Biochemist: Which surface of the target does the binder cover?

Structural biologist: A patch of strands and loops, plus the short C-terminal helix and tail, on the flagellar assembly protein FliW from an unclassified Curtobacterium. All structures and binding effects here are computed, not measured.

Biochemist: The target sequence is: MTTTALTFPTPIAGLSPLRDYTLAPVPDTDGVYALQSVDRPEIRFHILNAATHIPAYQPLPNTDDLDVFVIVTAQRGHDRLHVNLLAPIVVNRTAGTAEQVILPDPDRYPLDVPLTDLIAA

The starting nanobody, numbered sequentially rather than by an antibody scheme, is: QVQLVETGGGSVQAGDSLTLSCAASERISSIEYMGWYRQVPGKEREPVAALFIAINMINYADSVEGRFTISRDNAKNTMYLRMSSLKPEDTAVYYCAAVRRGSSSRRPRYWGQGTQVTVSS

Here is the predicted structure of the unmutated complex.
Amino acid sequence: MTTTALTFPTPIAGLSPLRDYTLAPVPDTDGVYALQSVDRPEIRFHILNAATHIPAYQPLPNTDDLDVFVIVTAQRGHDRLHVNLLAPIVVNRTAGTAEQVILPDPDRYPLDVPLTDLIAA
Amino acid sequence: QVQLVETGGGSVQAGDSLTLSCAASERISSIEYMGWYRQVPGKEREPVAALFIAINMINYADSVEGRFTISRDNAKNTMYLRMSSLKPEDTAVYYCAAVRRGSSSRRPRYWGQGTQVTVSS
Repeated sequence: MTTTALTFPTPIAGLSPLRDYTLAPVPDTDGVYALQSVDRPEIRFHILNAATHIPAYQPLPNTDDLDVFVIVTAQRGHDRLHVNLLAPIVVNRTAGTAEQVILPDPDRYPLDVPLTDLIAA
Repeated sequence: QVQLVETGGGSVQAGDSLTLSCAASERISSIEYMGWYRQVPGKEREPVAALFIAINMINYADSVEGRFTISRDNAKNTMYLRMSSLKPEDTAVYYCAAVRRGSSSRRPRYWGQGTQVTVSS
């Protein structure tokens, strides 16, 4: 529940050369974090802990020591909160590192999914 | 099973305000999501506003953004929809819905019985 410094040894897609970020819990939420670039603080994402909010989303093997997050974005229209299932952010808190993993199956793991579709029947 | 009771509907003139209430039978802390939907006879139920309680985020449909405000009173287990600048197009039965927190991927959406809002020109 504290702000953590993270390094992306490989920059997030489209955000080269940014590597250093902070990961801070969002107040009054469960499993929501702000990921913010140190060098360009206007680059800031909200990310959701997948185990907390979409527990059936288990796209990677052997993540017992890792936290898997999905980026949340606002979209136009109703059901505006969307998540990126194609490119989760994987955090190793012990090492202080993170990686954005691009999954090989966009039909199974879509880039842009309304959050309500994942939590509600 | 979550029971939901909507109140506050009624007949008003265009430009007026109304506030709807949705009381839940469970504590807000056990609920992931609550939302307001509306239905005009012969049409499908459409989302109006969403409150993602666990992540403390709010969505509005484009047609109501700027006019409607969702809020909550955790002590009363109640969500509200303040509707201002009402238009005849807002005439509908308004339903609230809720999804419990839990470990299942897609969980049932519980519905209230609805409350009629009628806006006359």

What about mutating the binder's Tyr33 to Thr in CDR1 and Arg106 to Tyr in CDR3?

Structural biologist: The start, our reference for now, has no reliable pose, so neither residue has known partners. This candidate ranks worse. It also fails to settle, leaving no contacts to explain why.

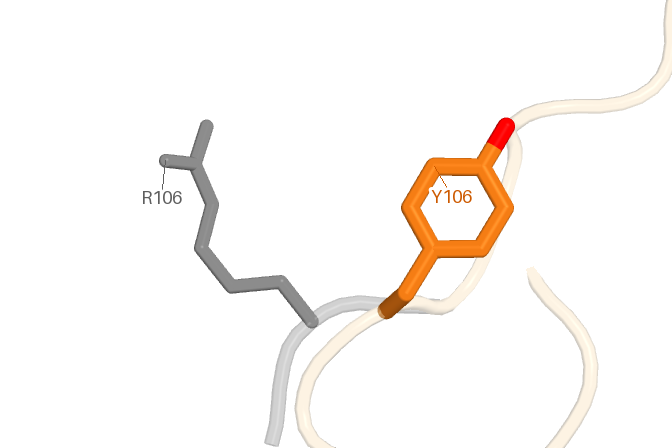
Arg106 to Tyr, with the old binder laid onto the new pose: old side chain gray, new orange, and target residues blue, though none is close enough here. These views use one predicted model apiece and draw its polar contacts as dashes; the text follows the consensus of the predictions, so the two can differ.

Biochemist: And Phe52 to Tyr in CDR2, with Ser103 to Gly in CDR3?

Structural biologist: Again, the old contacts are unknown. Computed binding is essentially unchanged, so the reference stays. Tyr52 rests on target Leu81 and Thr116 while Gly103 grazes target Pro55, apparently too little to help.

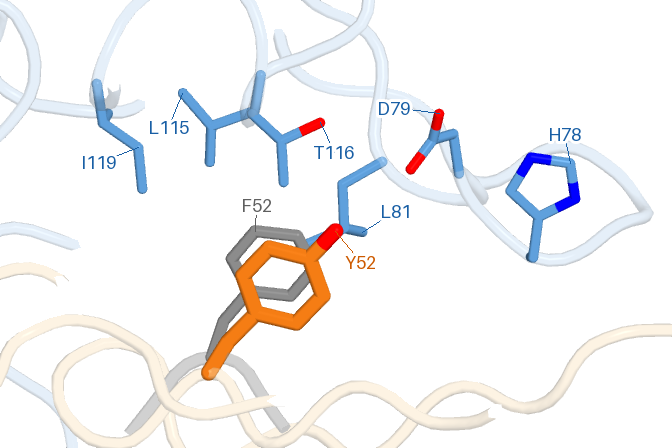
Phe52 to Tyr, near target Leu81, Leu115 and Thr116.

Biochemist: Suppose Ser103 to Gly comes with Glu32 to Tyr, in CDR1.

Structural biologist: Neither old residue has a defined contact. Computed binding goes up sharply, and this becomes the reference. Tyr32 hydrogen-bonds to target His53 and packs against it and Ile119, while Gly103 only brushes the surface. An aromatic ring plausibly suits that partly greasy spot better than a carboxylate, though neither mutation is tested alone.

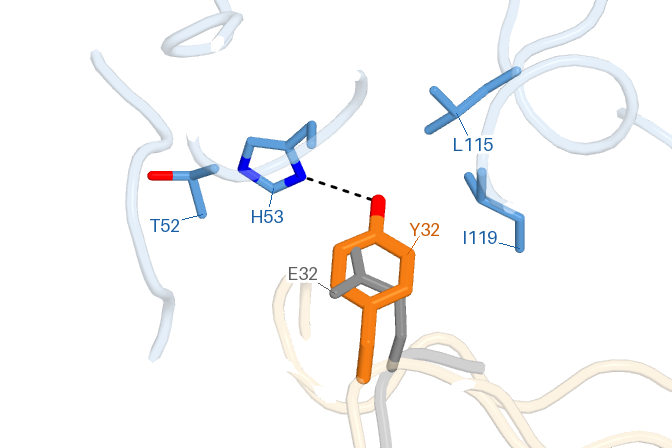
Glu32 to Tyr, near target His53 and Ile119.

Biochemist: How about Ile55 to Val in CDR2, with Arg106 to Glu?

Structural biologist: Ile55 lies against target Val32, His53 and Leu81; Arg106 just reaches target Ala121. The candidate scores far below the reference. Val55 loses His53, Glu106 finds no lasting partner, and binder Arg107 loses its hydrogen bond to the target's Thr52 backbone. Valine may be too short, and glutamate may be repelled by the acidic C-terminal region.

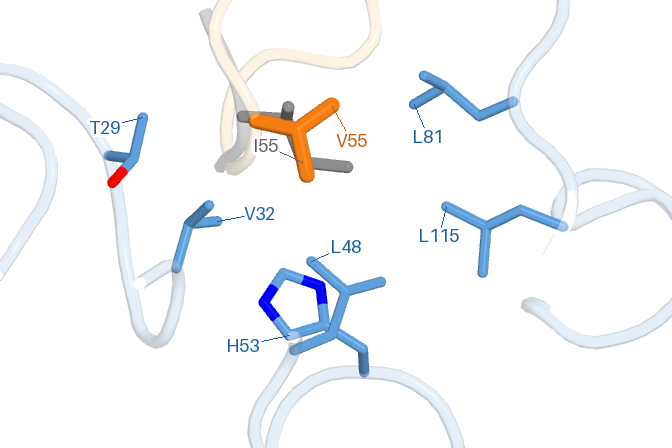
Ile55 to Val, near target Val32, His53 and Leu81.

Biochemist: Asn56 to Gln, with Arg107 to Ile?

Structural biologist: Asn56 skims target Asp28. Arg107 hydrogen-bonds to the target backbone at Thr52, His53 and Ile119, leans on Pro55, and pairs main chains with Ala121. The predicted effect is strongly negative. No dependable pose remains; perhaps a β-branched isoleucine fits poorly where arginine reached out.

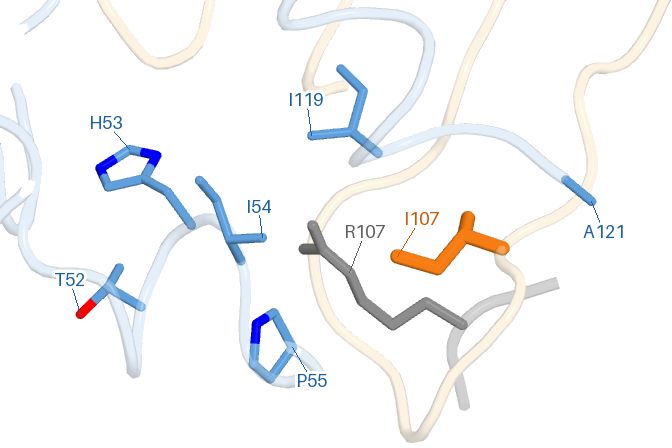
Arg107 to Ile, near target Thr52, His53, Pro55 and Ile119.

Biochemist: What about Arg107 to Met, together with Phe52 to Tyr?

Structural biologist: Arg107 has that same network, and Phe52 sits on target Leu115 and Thr116. This pair greatly outperforms the reference in silico and replaces it. The pose shifts: Tyr52 adds packing on target Leu81 and a hydrogen bond to its backbone, while Met107 pairs main chains with target Ile119 and Ala121. Binder Ile55 trades target His53 for Leu48, and binder Tyr33 moves from target Ile119 to Thr116. The new hydroxyl and a flexible methionine may together allow a better seating.

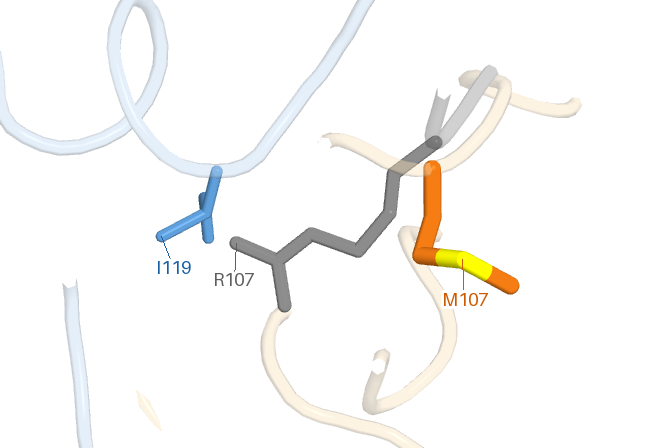
Arg107 to Met, near target Ile119, with the old binder laid onto the new pose.

Biochemist: And Tyr33 to Val, with Tyr52 back to Phe?

Structural biologist: Both tyrosines touch target Thr116, and Tyr52 also holds Leu81 and Leu115. Computed binding drops steeply. The pose moves, Phe52 keeps only Thr116, and Val33 hardly reaches target Ile119. Losing the hydroxyl's bond to Leu81 could matter, as could losing the ring at 33.

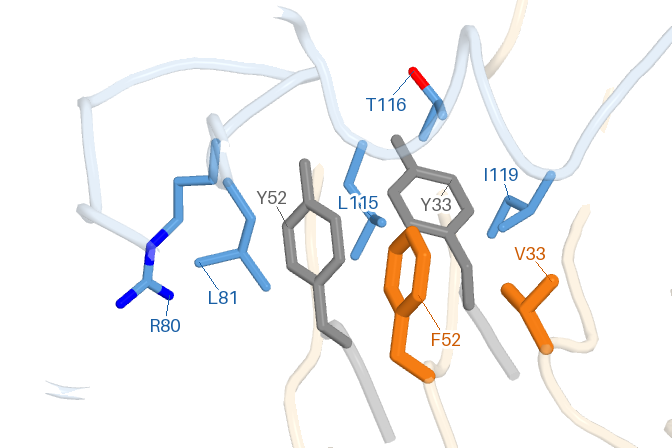
Tyr52 to Phe and Tyr33 to Val, near target Leu81, Thr116 and Ile119.

Biochemist: What happens with Asn59 to Leu and Arg109 to His?

Structural biologist: Asn59 hydrogen-bonds to the target's Asp79 backbone and lies along Arg80 and Leu81; Arg109 is peripheral, near target Thr116 and Ala120. The candidate ranks much worse. Leu59 adds packing on target Ala74 but cannot make that hydrogen bond, and His109 stays marginal. Binder Asn56 and Met57 also lose contacts. The loop's exposed backbone probably prefers a polar partner.

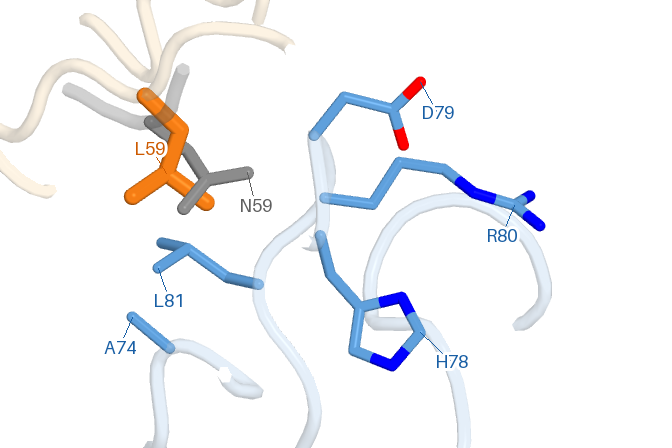
Asn59 to Leu, near target Ala74, Asp79, Arg80 and Leu81.

Biochemist: Tyr32 to Val, alongside Arg106 to Ala?

Structural biologist: Tyr32 holds target His53 and Ile119. In the current pose, Arg106 hydrogen-bonds to the target backbone at Asp117 and Ala120 and stretches along Leu118 through Ala121. The pair underperforms badly in silico. The pose becomes uncertain, plausibly because both anchors are cut short at once.

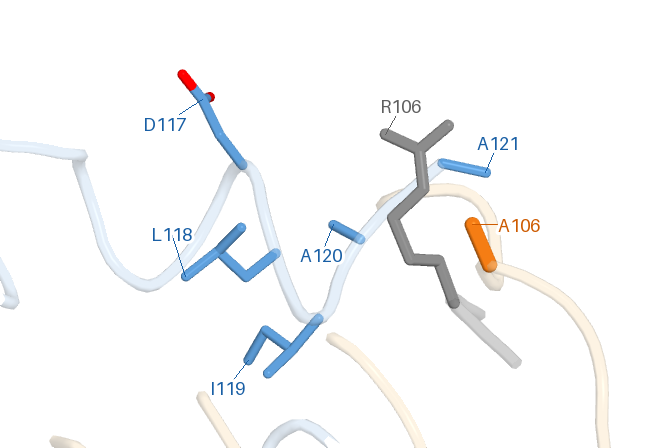
Arg106 to Ala, laid onto the reference pose beside target Asp117 through Ala121.

Biochemist: What if Arg106 goes to Thr, and Ile58 to Thr?

Structural biologist: Arg106 grips the target's tail, whereas Ile58 has no consistent partner. This scores below the reference. Thr106 still rests on target Ile119 through Ala121, but loses Leu118 and the hydrogen bonds, likely for lack of reach. Thr58 grazes target Leu81, and binder Asn59 gains a bond to the target's His78 backbone, apparently without compensating.

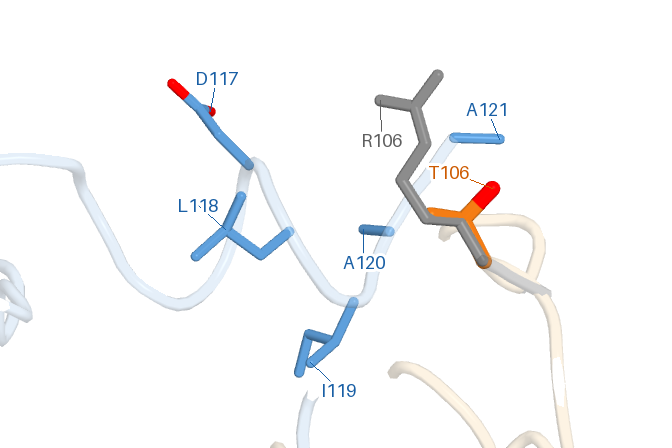
Arg106 to Thr, beside target Asp117 through Ala121.

Biochemist: And Asn59 to Pro, with Val99 to Gln?

Structural biologist: Asn59 bonds to the target's Asp79 backbone; Val99 touches target Ala120. The predicted effect is large and negative. Gln99 gains a hydrogen bond to the target's Thr116 backbone, but Pro59 merely packs on target Asp79 and Leu81. As with leucine at 59, binder Asn56 loses target Pro27 and binder Met57 loses target Val72, suggesting that asparagine helps position CDR2.

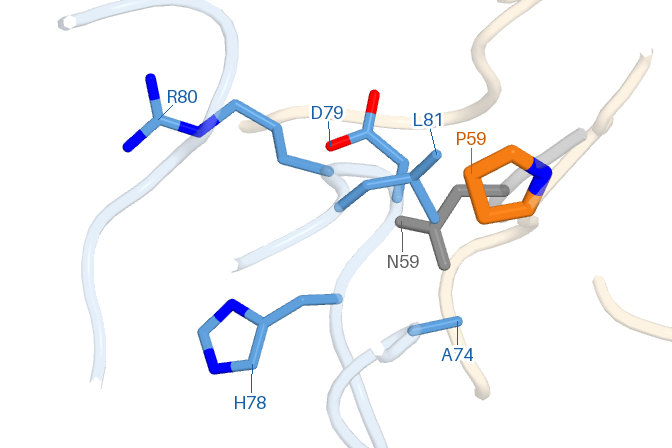
Asn59 to Pro, near target Asp79, Arg80 and Leu81.

Biochemist: How does Ile55 to Gln fare with Ser104 to Lys?

Structural biologist: Ile55 nestles against target Val32 and Leu48, while Ser104 brushes target Pro55. Computed binding goes down a long way. No clear pose emerges, possibly because a polar amide is costly to bury against those hydrophobic strand residues.

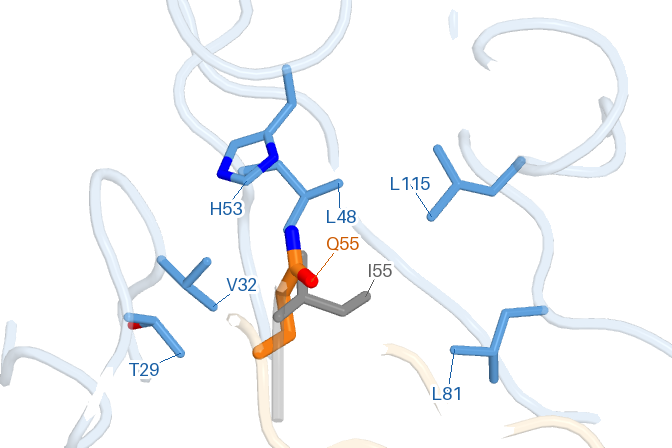
Ile55 to Gln, laid onto the reference pose near target Val32 and Leu48.

Biochemist: Met57 to His, plus Gly103 to Trp?

Structural biologist: Met57 fits among target His46, Val72 and Leu81; Gly103 passes close to target Pro55. This ranks far worse, with no trustworthy pose. Histidine may lack methionine's pliable hydrophobic fit, or tryptophan may crowd CDR3.

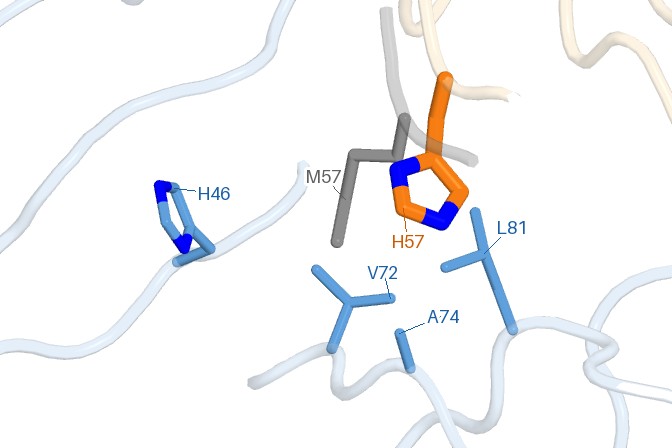
Met57 to His, near target His46, Val72 and Leu81.

Biochemist: What about Ala54 to Phe with Ile55 to Gln?

Structural biologist: Ala54 lightly touches target Thr29, Val32 and His53, and Ile55 covers Val32 and Leu48. The candidate scores well below the reference, and its placement is unresolved. Both candidates with Gln55 lose the pose, which points toward that mutation, though phenylalanine could also be too bulky.

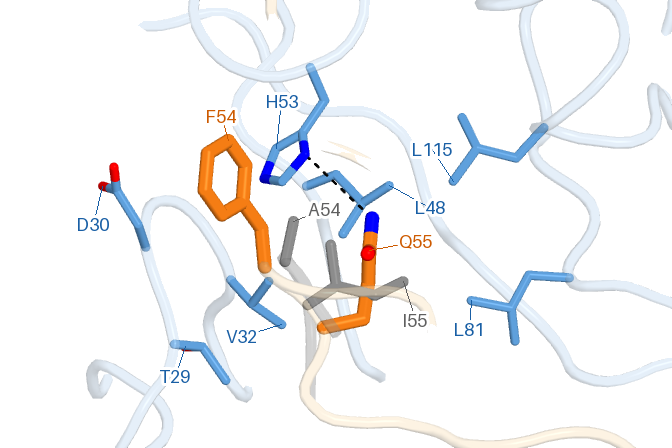
Ile55 to Gln and Ala54 to Phe, near target Thr29, Val32 and Leu48.

Biochemist: And Tyr32 to Arg, with Arg106 to Lys?

Structural biologist: Tyr32 engages target His53 and Ile119, and Arg106 the tail's backbone. In silico, the pair underperforms by a wide margin. Without a credible pose the cause is unclear, but arginine lacks tyrosine's ring, and lysine lacks arginine's forked hydrogen-bonding head.

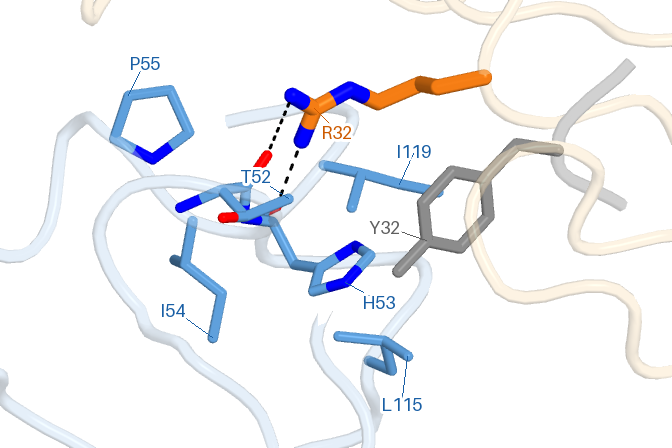
Tyr32 to Arg, near target His53 and Ile119.

Biochemist: Which design is best overall?

Structural biologist: The one carrying Glu32 to Tyr, Phe52 to Tyr, Ser103 to Gly and Arg107 to Met. It ranks far better than the start and has a confidently predicted interface: QVQLVETGGGSVQAGDSLTLSCAASERISSIYYMGWYRQVPGKEREPVAALYIAINMINYADSVEGRFTISRDNAKNTMYLRMSSLKPEDTAVYYCAAVRRGGSSRMPRYWGQGTQVTVSS

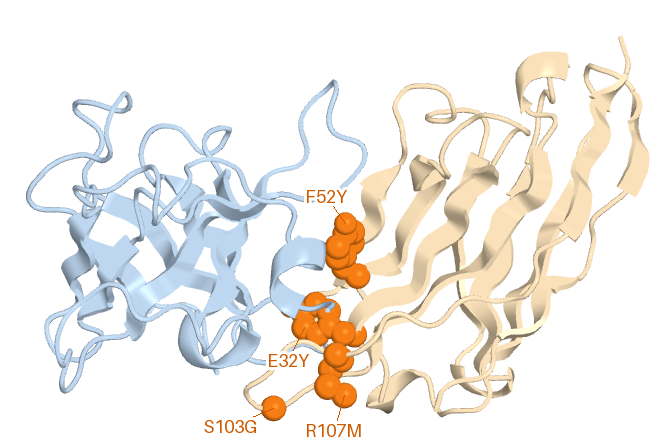
The final complex, target pale blue and binder pale orange, with side chains that differ from the start as orange spheres.

Biochemist: So what does this target want from a binder?

Structural biologist: The predictions favor tyrosines at binder positions 32, against target His53 and Ile119; 33, on Thr116; and 52, bridging Leu81 and the C-terminal helix. They favor hydrophobic Ile55 and Met57 over the target's strands, and Asn59 and Arg106 hydrogen-bonding to exposed target backbone. Flexible Met107 accompanies main-chain pairing with the tail, and small Gly103 is accommodated.

Since the mutations come in pairs, individual roles remain inferences. Still, the predictions argue against shrinking the tyrosines or Arg106, putting polar residues at 55 or 57, or trading Asn59's hydrogen bond for extra packing.